A nanobody against a LAGLIDADG homing endonuclease domain

The site on this target, a LAGLIDADG homing endonuclease domain-containing protein from the Patescibacteria group, posed a mixed chemical problem. Its largely helical surface put nonpolar side chains among acidic ones, so a binder had to cover the greasy parts without burying charges that lacked a partner. Every structure and outcome here was computed, making each a prediction of binding rather than a measurement.

Target sequence: MVSADYIVGLTDGEGCFYVNLRPDATPRSKQSAVETHFYLKLRDDHLDLLKEVKEAFGCGAIYYQKERRQNHSPCYRFGINSQKDVQEVLIPFFEEHPLRGPKQVSFLLFKQIAKMVFTKEHLTSEGLEKIRRLKLTMNHRARPVREIRSPGGNVTKP

Starting nanobody sequence: EVQLVESGGGLVQAGGSLRLSCAASGRTDIVNIAGWFRQAPGKERTFVARINLELGSTYYADSVKGRFTISRDNAKNTVYLQMNSLKPEDTAIYYCAAGRGASSESDYDYWGQGTQVTVSS

Modelled complex:
């Protein structure tokens, strides 16, 4: 089984705290308009490691992610996707075992958004706008440095 | 199979402390979570605290945060609930539970028989 420190190190390298904002939720479905997810994506030869991470957390799912772009290997992705598991398992874990790299800032912004969802602040226009701004801050901090190659280089910039 | 035996309940004055113990026996390698639940007379059973037995992380109900502490001794297969600053509202039967999973009450497959905690004014 993997240790807490191992998961922190793996997350510093490969982890992603992700917030998804879905447009135009109905009043009955507004609780799901803001989604909070945690992902670890590893190459397909690391499936057993992701199984150990899943066993250690006691929650989450593993799914195959086929990559269609040239020069990219297929991956497996472990995800913690339910709001209850994010609130009661994921956030307390990283509060007790802080990340050591730049993703610590991403985690803190993610935690703030998750707290706003827990307290139903996302159901107001003001709260949702604040979450949108926090998400933009997270995206800038999480984006990799642009790689340029000639011609047809893969270029991503926020 | 896992068997759970609670101990440490009793009568205590408001403001006092108690420590509950939950000793596990049998195939303890099949569980990764343990927790405490409580049931006041005439009420539904409610969550109190949980510990991940592998990672050590904890989670508490809002009503007990800062007053109760869950901990473990893996060598003794025992989980503890230190209850400080007790209030009459904490009066209940306290159940230890264990299972495999994370945050769902349905993850707890094994339950103790309960220990009474009574907090007097």
């Amino acid at each position: 089984m993997v240790s807490a420190d191992y998961i922190v190190g793996l997350t510093d390298g490969e982890g992603c705290f992700y917030v998804n904002l879905r447009p135009d939720a109905t009043p009955r479905s507004k609780q799901s308009a803001v989604e909070t997810h945690f992902y670890l994506k590893l190459r397909d030869d690391h499936l057993d490691l992701l199984k150990e991470v899943k066993e250690a957390f006691g929650c989450g799912a593993i799914y195959y992610q086929k990559e269609r772009r040239q020069n990219h290997s297929p991956c497996y992705r472990f995800g913690i996707n339910s709001q209850k598991d994010v609130q009661e398992v994921l956030i307390p874990f990283f509060e007790e075992h802080p990340l050591r790299g730049p993703k610590q800032v991403s985690f803190l912004l993610f935690k703030q958004i998750a707290k706003m969802v827990f307290t139903k602040e996302h159901l107001t226009s003001e709260g949702l706008e604040k979450i949108r701004r926090l998400k933009l801050t997270m995206n800038h901090r999480a984006r990799p440095v642009r790689e340029i190659r000639s011609p047809g280089g893969n270029v991503t910039k926020p | 199979e896992v068997q759970l035996v609670e101990s440490g309940g009793g009568l205590v004055q408001a403001g006092g402390s108690l420590r509950l113990s939950c000793a596990a026996s049998g195939r303890t390698d099949i569980v990764n979570i343990a927790g405490w639940f409580r049931q006041a007379p005439g009420k539904e059973r409610t969550f109190v605290a949980r510990i991940n037995l592998e990672l050590g992380s904890t989670y508490y109900a809002d009503s007990v945060k800062g007053r109760f502490t869950i901990s473990r001794d893996n060598a003794k297969n025992t989980v503890y609930l230190q209850m400080n600053s007790l209030k009459p509202e904490d009066t209940a039967i306290y159940y230890c539970a264990a299972g495999r999973g994370a945050s769902s009450e349905s993850d707890y497959d094994y339950w103790g028989q309960g220990t009474q905690v009574t907090v007097s004014s």

Numbering is sequential along each chain, not an antibody scheme, and all mutations were in the binder. In the starting model, CDR2 laid Leu55 and Ser57 on the target's nonpolar patch around Phe93, while Arg50 and Tyr59 met target Glu88. From CDR3, Arg100 formed a salt bridge with target Glu55, and Ser103 hydrogen-bonded to target Asp85. Each mutant was built on the best design so far and compared with it.

The CDR2 mutant p.Leu55Val/p.Tyr59His underperformed badly in silico. Binder Leu55 had nestled against target Ile7, Ala56, Phe57 and Phe93, and binder Tyr59 against target Glu88. The mutant could not be placed reliably on the target. Both replacements were smaller and may have left gaps, but their effects could not be separated.

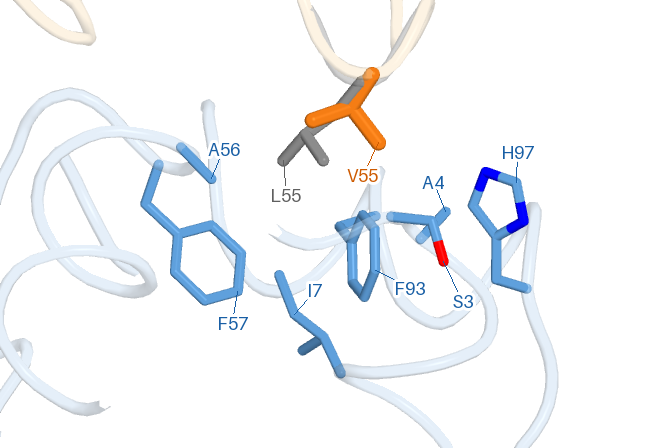
The p.Leu55Val mutation overlaid on the earlier pose near target Ile7, Ala56, Phe57 and Phe93, with the old side chain gray, the new one orange and target residues blue. Dashes in these pictures mark polar contacts in a single prediction; only those that persist from model to model count as bonds in the text.

On its own, p.Leu55Phe was expected to hurt greatly. Leucine's packing in the same nonpolar patch gave way to an uncertain docking. Phenylalanine is also hydrophobic, so the result suggested that shape mattered here, with a broad, rigid ring fitting less well than leucine's branched tip.

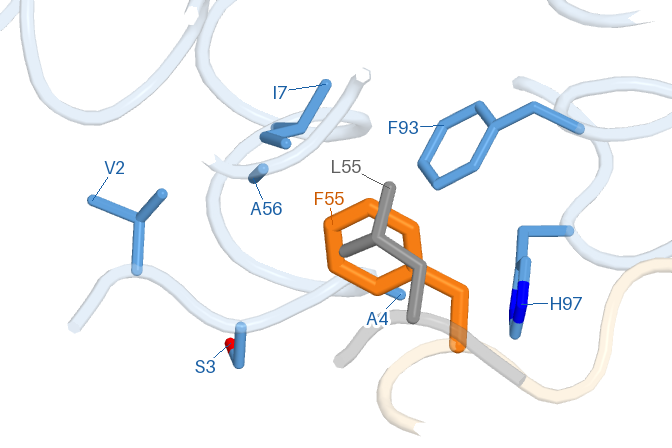
The p.Leu55Phe mutation beside target Ala4, Ile7, Ala56 and Phe93.

With p.Asn52Asp/p.Tyr59Phe, both in CDR2, the design fell far behind in silico. Binder Asn52 had hydrogen-bonded to the backbone of target Ala56, and no dependable pose remained. Aspartate lacks the amide's hydrogen-bond donor and brings negative charge to an acidic surface, while phenylalanine removed the tyrosine hydroxyl near target Glu88. Either could have been responsible.

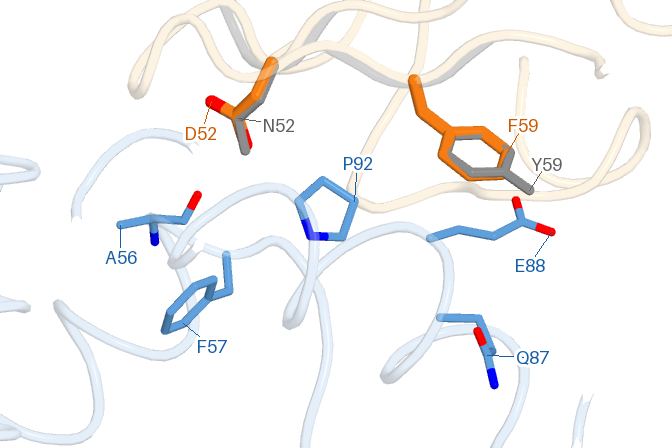
The p.Asn52Asp/p.Tyr59Phe mutations overlaid on the earlier pose near target Ala56, Phe57 and Glu88.

In CDR3, p.Asp109Ala outperformed the starting design in silico and was carried forward as the best design so far. Neither the aspartate nor the alanine made lasting contact with the target, so contacts did not explain the gain. Losing a negative charge might have eased the approach to an acidic site, or altered how the loop sat.

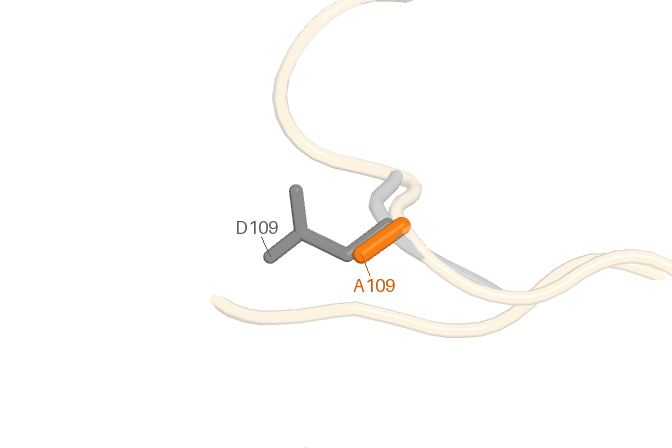
The p.Asp109Ala mutation, with no target residue near enough to draw.

The CDR3 mutation p.Ser103Gly was expected to do substantial harm. Serine had rested against target Lys84 and Glu88 and hydrogen-bonded to Asp85. Glycine held no stable contact, and neighbouring binder Ala102 lost its packing on target Gly58. The hydroxyl probably helped pin this stretch of loop, and glycine's flexibility may have loosened it further.

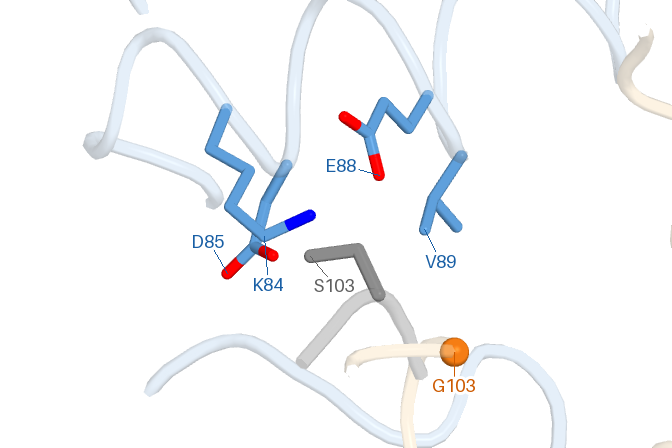
The p.Ser103Gly mutation beside target Lys84, Asp85 and Glu88.

Back in CDR2, p.Tyr59Asp underperformed by a wide margin in silico. The ring that had lain against target Glu88 was gone, and the binder's position became uncertain. A short carboxylate would offer little packing surface and would probably repel that glutamate.

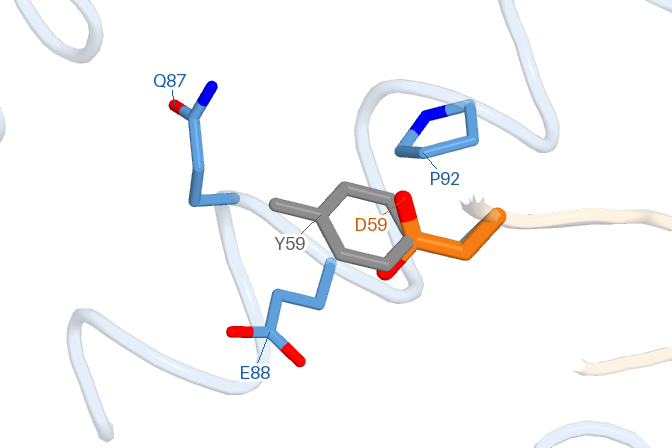
The p.Tyr59Asp mutation overlaid on the earlier pose near target Gln87, Glu88 and Pro92.

A large loss was predicted for p.Asn52Trp in CDR2. Asparagine's hydrogen bond to the backbone of target Ala56 had no trustworthy counterpart, since the mutant did not dock convincingly. The bulky indole probably could not fit where a small amide had reached the target's main chain.

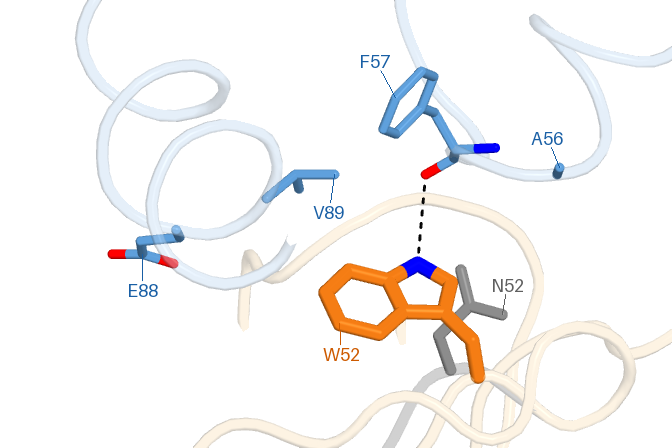
The p.Asn52Trp mutation beside target Ala56, Phe57, Glu88 and Val89.

The mutant p.Arg50His/p.Ala102Leu, spanning CDR2 and CDR3, was expected to hurt severely. Binder Arg50 had formed a salt bridge with target Glu88, and binder Ala102 had sat against the target loop at Gly58 and Cys59. No reliable complex emerged. Histidine is shorter than arginine and mostly neutral, and leucine may have crowded the loop, but the blame could not be divided.

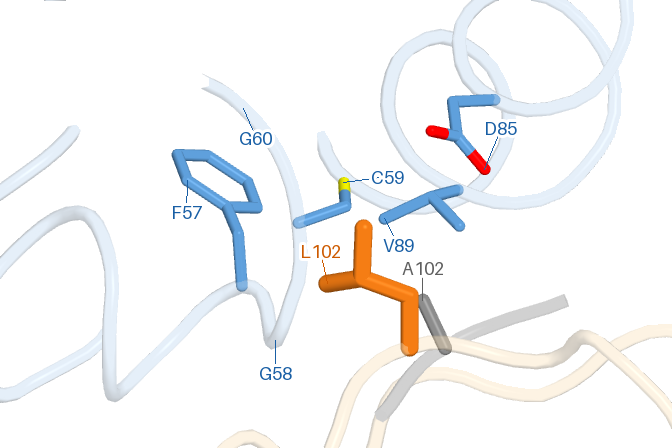
The p.Ala102Leu mutation overlaid on the earlier pose near target Gly58, Cys59 and Asp85.

Tested singly, p.Arg50Asn in CDR2 underperformed heavily in silico and left the pose unresolved. Asparagine has neither the reach nor the positive charge to replace arginine's salt bridge with target Glu88, which suggested that this ion pair helped hold the binder in place.

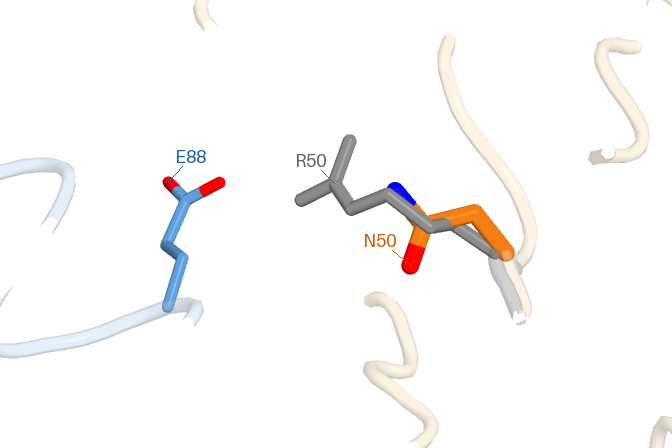
The p.Arg50Asn mutation overlaid on the earlier pose near target Glu88.

For p.Tyr59Arg/p.Gly101Ile, in CDR2 and CDR3, the prediction was a steep decline. Binder Tyr59 had packed on target Glu88, while binder Gly101 only grazed target Phe57 and Gly58. Arginine could in principle have paired with the glutamate, but the mutant found no convincing placement. Losing the ring or forcing a branched side chain into glycine's space might each have accounted for that.

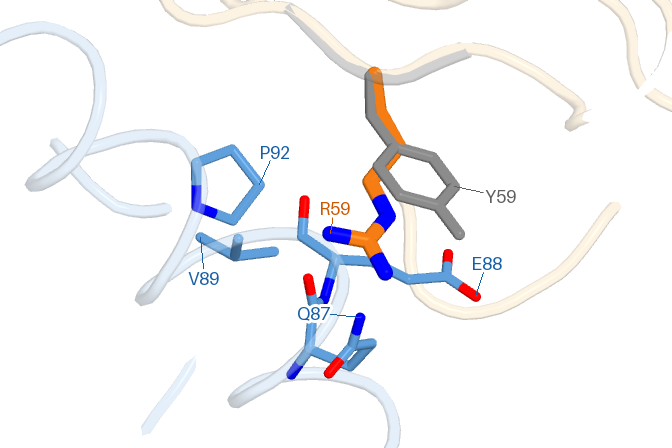
The p.Tyr59Arg mutation overlaid on the earlier pose near target Gln87, Glu88 and Pro92.

Another pairing of CDR2 and CDR3 mutations, p.Leu55Gly/p.Ser104Arg, trailed far behind in silico. In the best design so far, binder Leu55 covered target Ala4, Ile7, Ala56, Phe57 and Phe93, whereas binder Ser104 merely brushed target Lys84. The mutant's docking was unreliable. Glycine would leave the nonpolar patch bare, and arginine might repel the lysine, though neither was tested alone.

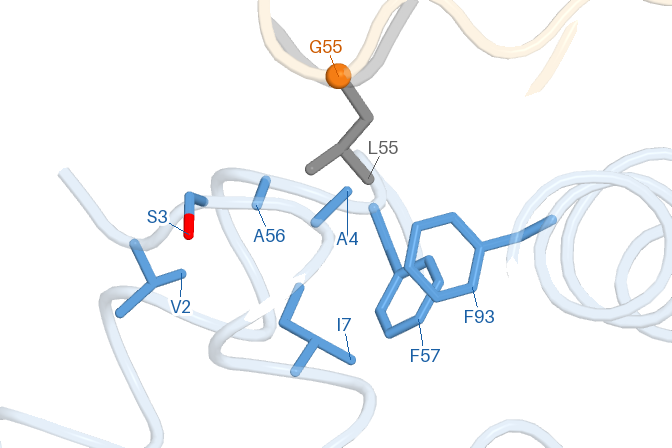
The p.Leu55Gly mutation overlaid on the earlier pose near target Ala4, Ile7, Phe57 and Phe93.

The chemically conservative CDR2 mutant p.Leu55Val/p.Tyr59Phe was expected to hurt considerably. It shortened the side chain on the target's nonpolar patch and removed the hydroxyl beside target Glu88, and no credible pose resulted. Each mutation had already appeared in a poorly performing pair, so their individual costs stayed unknown.

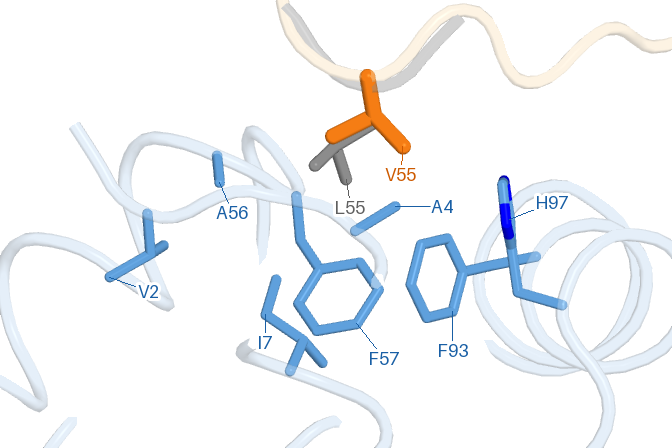
The p.Leu55Val mutation overlaid on the earlier pose near target Ile7, Ala56, Phe57 and Phe93.

Trimming CDR3 with p.Ser103Ala led to marked underperformance in silico, with no dependable complex. Alanine kept a small side chain for the space by target Lys84 and Glu88 but could not hydrogen-bond to Asp85. Together with the glycine mutant, this pointed to the missing hydroxyl more than to loop flexibility.

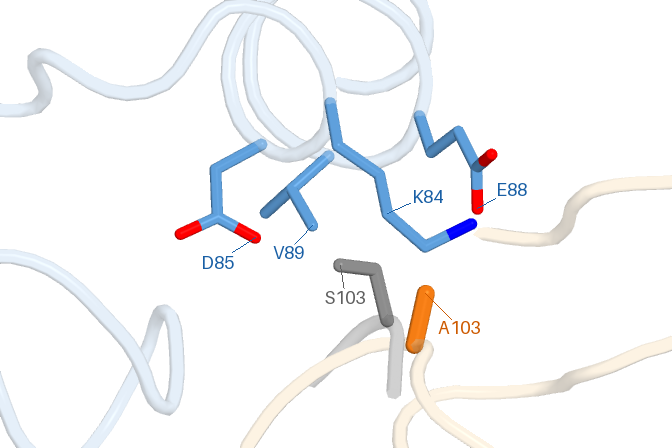
The p.Ser103Ala mutation overlaid on the earlier pose near target Lys84, Asp85 and Glu88.

In CDR1, p.Asn32Tyr was expected to be very damaging. Asparagine had only skimmed target Glu55 and Gly58, yet the tyrosine mutant could not be positioned with any certainty. Light contact apparently did not mean spare room, and the ring may have obstructed the approach to the target.

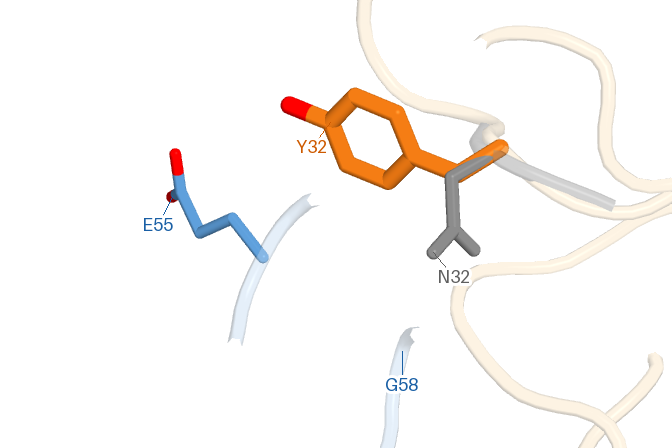
The p.Asn32Tyr mutation overlaid on the earlier pose near target Glu55 and Gly58.

The adjacent CDR2 mutations p.Glu54Leu/p.Leu55Ile sharply underperformed in silico. Binder position 54 moved its packing from target Met1 to Glu55. Isoleucine at binder position 55 kept target Ala56 and Phe93 but lost Ala4, Ile7 and Phe57, and a new contact between binder Tyr59 and target Pro92 did not compensate. Isoleucine branches nearer the backbone and probably filled the patch less fully, although placing a nonpolar leucine against a glutamate may also have contributed.

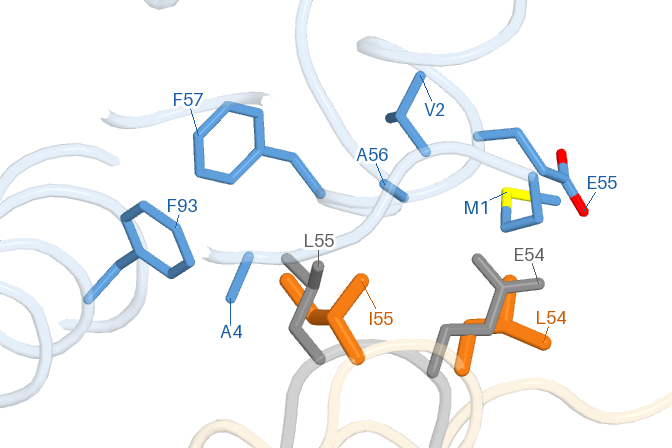
The p.Glu54Leu/p.Leu55Ile mutations beside target Met1, Ile7, Glu55, Ala56 and Phe93.

Also in CDR2, p.Arg50Lys/p.Glu54Gln was expected to help and became the best design so far, retaining p.Asp109Ala. Lysine preserved the salt bridge to target Glu88. Glutamine kept the packing on target Met1, added Ala56 and hydrogen-bonded to the backbone of Val2. Elsewhere, binder Asn32 gained hydrogen bonds to the backbone of target Glu55 and Ala56, and the backbone of binder Leu55 gained one to target His97. In exchange, binder Ala102 stopped packing on target Gly58 and Cys59, and binder Ser103 on target Lys84. Trading an acid for an amide plausibly suited this acidic site, but neither mutation could be credited alone.

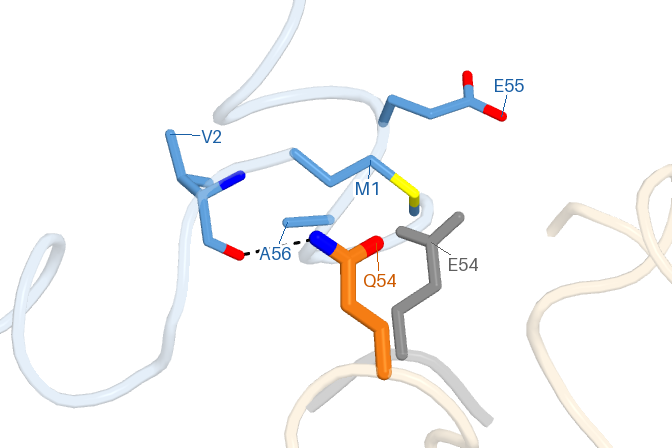
The p.Glu54Gln mutation beside target Met1, Val2, Glu55 and Ala56.

Against that design, the CDR2 mutant p.Ser57Val/p.Tyr59Asn underperformed greatly in silico. Valine added target Pro92 to serine's contact with Phe93, and asparagine still packed on target Glu88 while hydrogen-bonding to its backbone. However, the hydrogen bonds from binder Asn32 to target Ala56 and from the binder Leu55 backbone to target His97 disappeared. The local gains may have come at the price of a poorer overall seating.

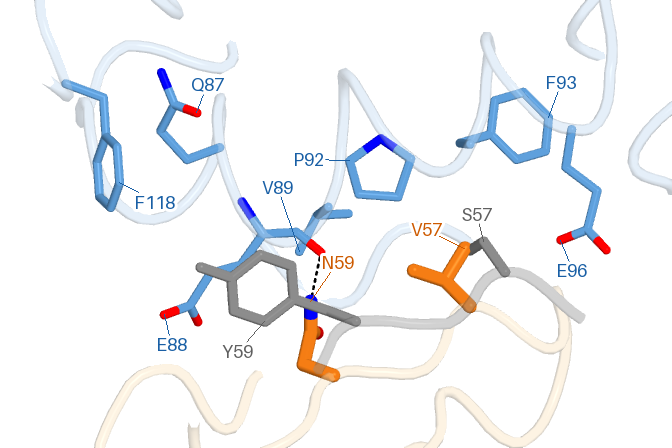
The p.Ser57Val/p.Tyr59Asn mutations beside target Glu88, Pro92 and Phe93.

In CDR3, p.Ser103Glu was expected to hurt a great deal. Serine's hydrogen bond to target Asp85 was lost, and glutamate made no persistent contact. Like glycine and alanine, it could not supply the hydroxyl, and its charge was probably repelled by target Asp85 and Glu88.

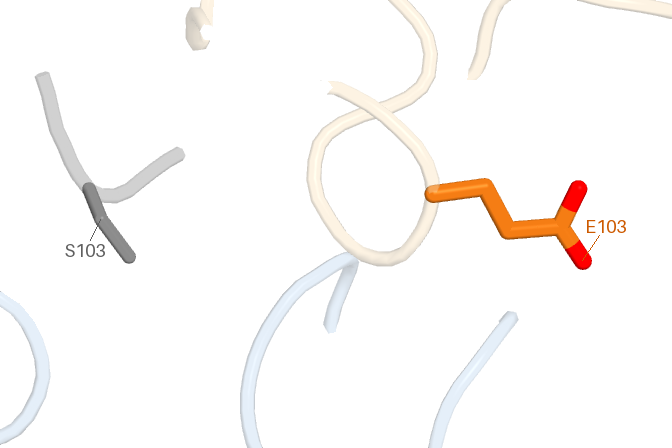
The p.Ser103Glu mutation, with the old binder overlaid on the new pose and no target residue near enough to draw.

The best design overall was p.Arg50Lys/p.Glu54Gln/p.Asp109Ala, which far outperformed the start in silico and had a confidently predicted interface.

Final nanobody sequence: EVQLVESGGGLVQAGGSLRLSCAASGRTDIVNIAGWFRQAPGKERTFVAKINLQLGSTYYADSVKGRFTISRDNAKNTVYLQMNSLKPEDTAIYYCAAGRGASSESDYAYWGQGTQVTVSS

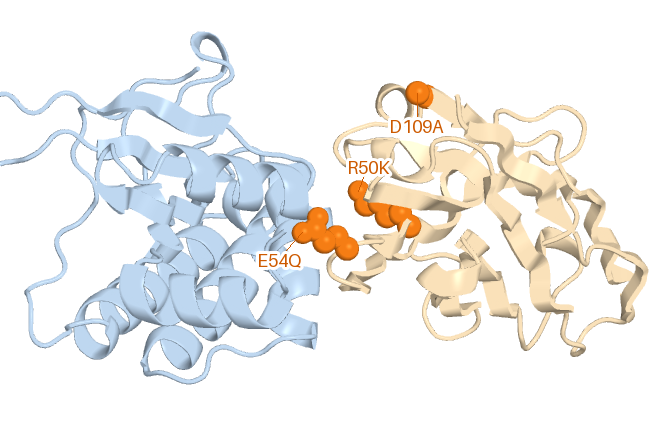
The whole final complex, with the target pale blue, the binder pale orange and side chains differing from the start as orange spheres.

The predictions favored a closely fitted hydrophobic contact surrounded by polar ones. Leucine at binder position 55 covered target Ala4, Ile7, Ala56, Phe57 and Phe93, with binder Ser57 alongside on Phe93. Every mutant replacing that leucine did far worse, though only phenylalanine was tested singly. The target's acids suited a long cation at binder position 50 and tyrosine at 59, both against Glu88, and serine at 103 for Asp85. Binder Arg100 paired with target Glu55 and binder Thr58 hydrogen-bonded to target Glu96, but neither was varied. The target's backbone was met by the amides of binder Asn32, Asn52 and Gln54, and by the main chain of binder Ala102.

The predictions argued against bulky rings at binder positions 32, 52 and 55, loss of the cation at 50 or the hydroxyl at 103, and acids at 59 or 103. Both improved mutants removed a binder carboxylate, so they tentatively favored less negative charge, provided the existing packing and hydrogen-bond donors were kept.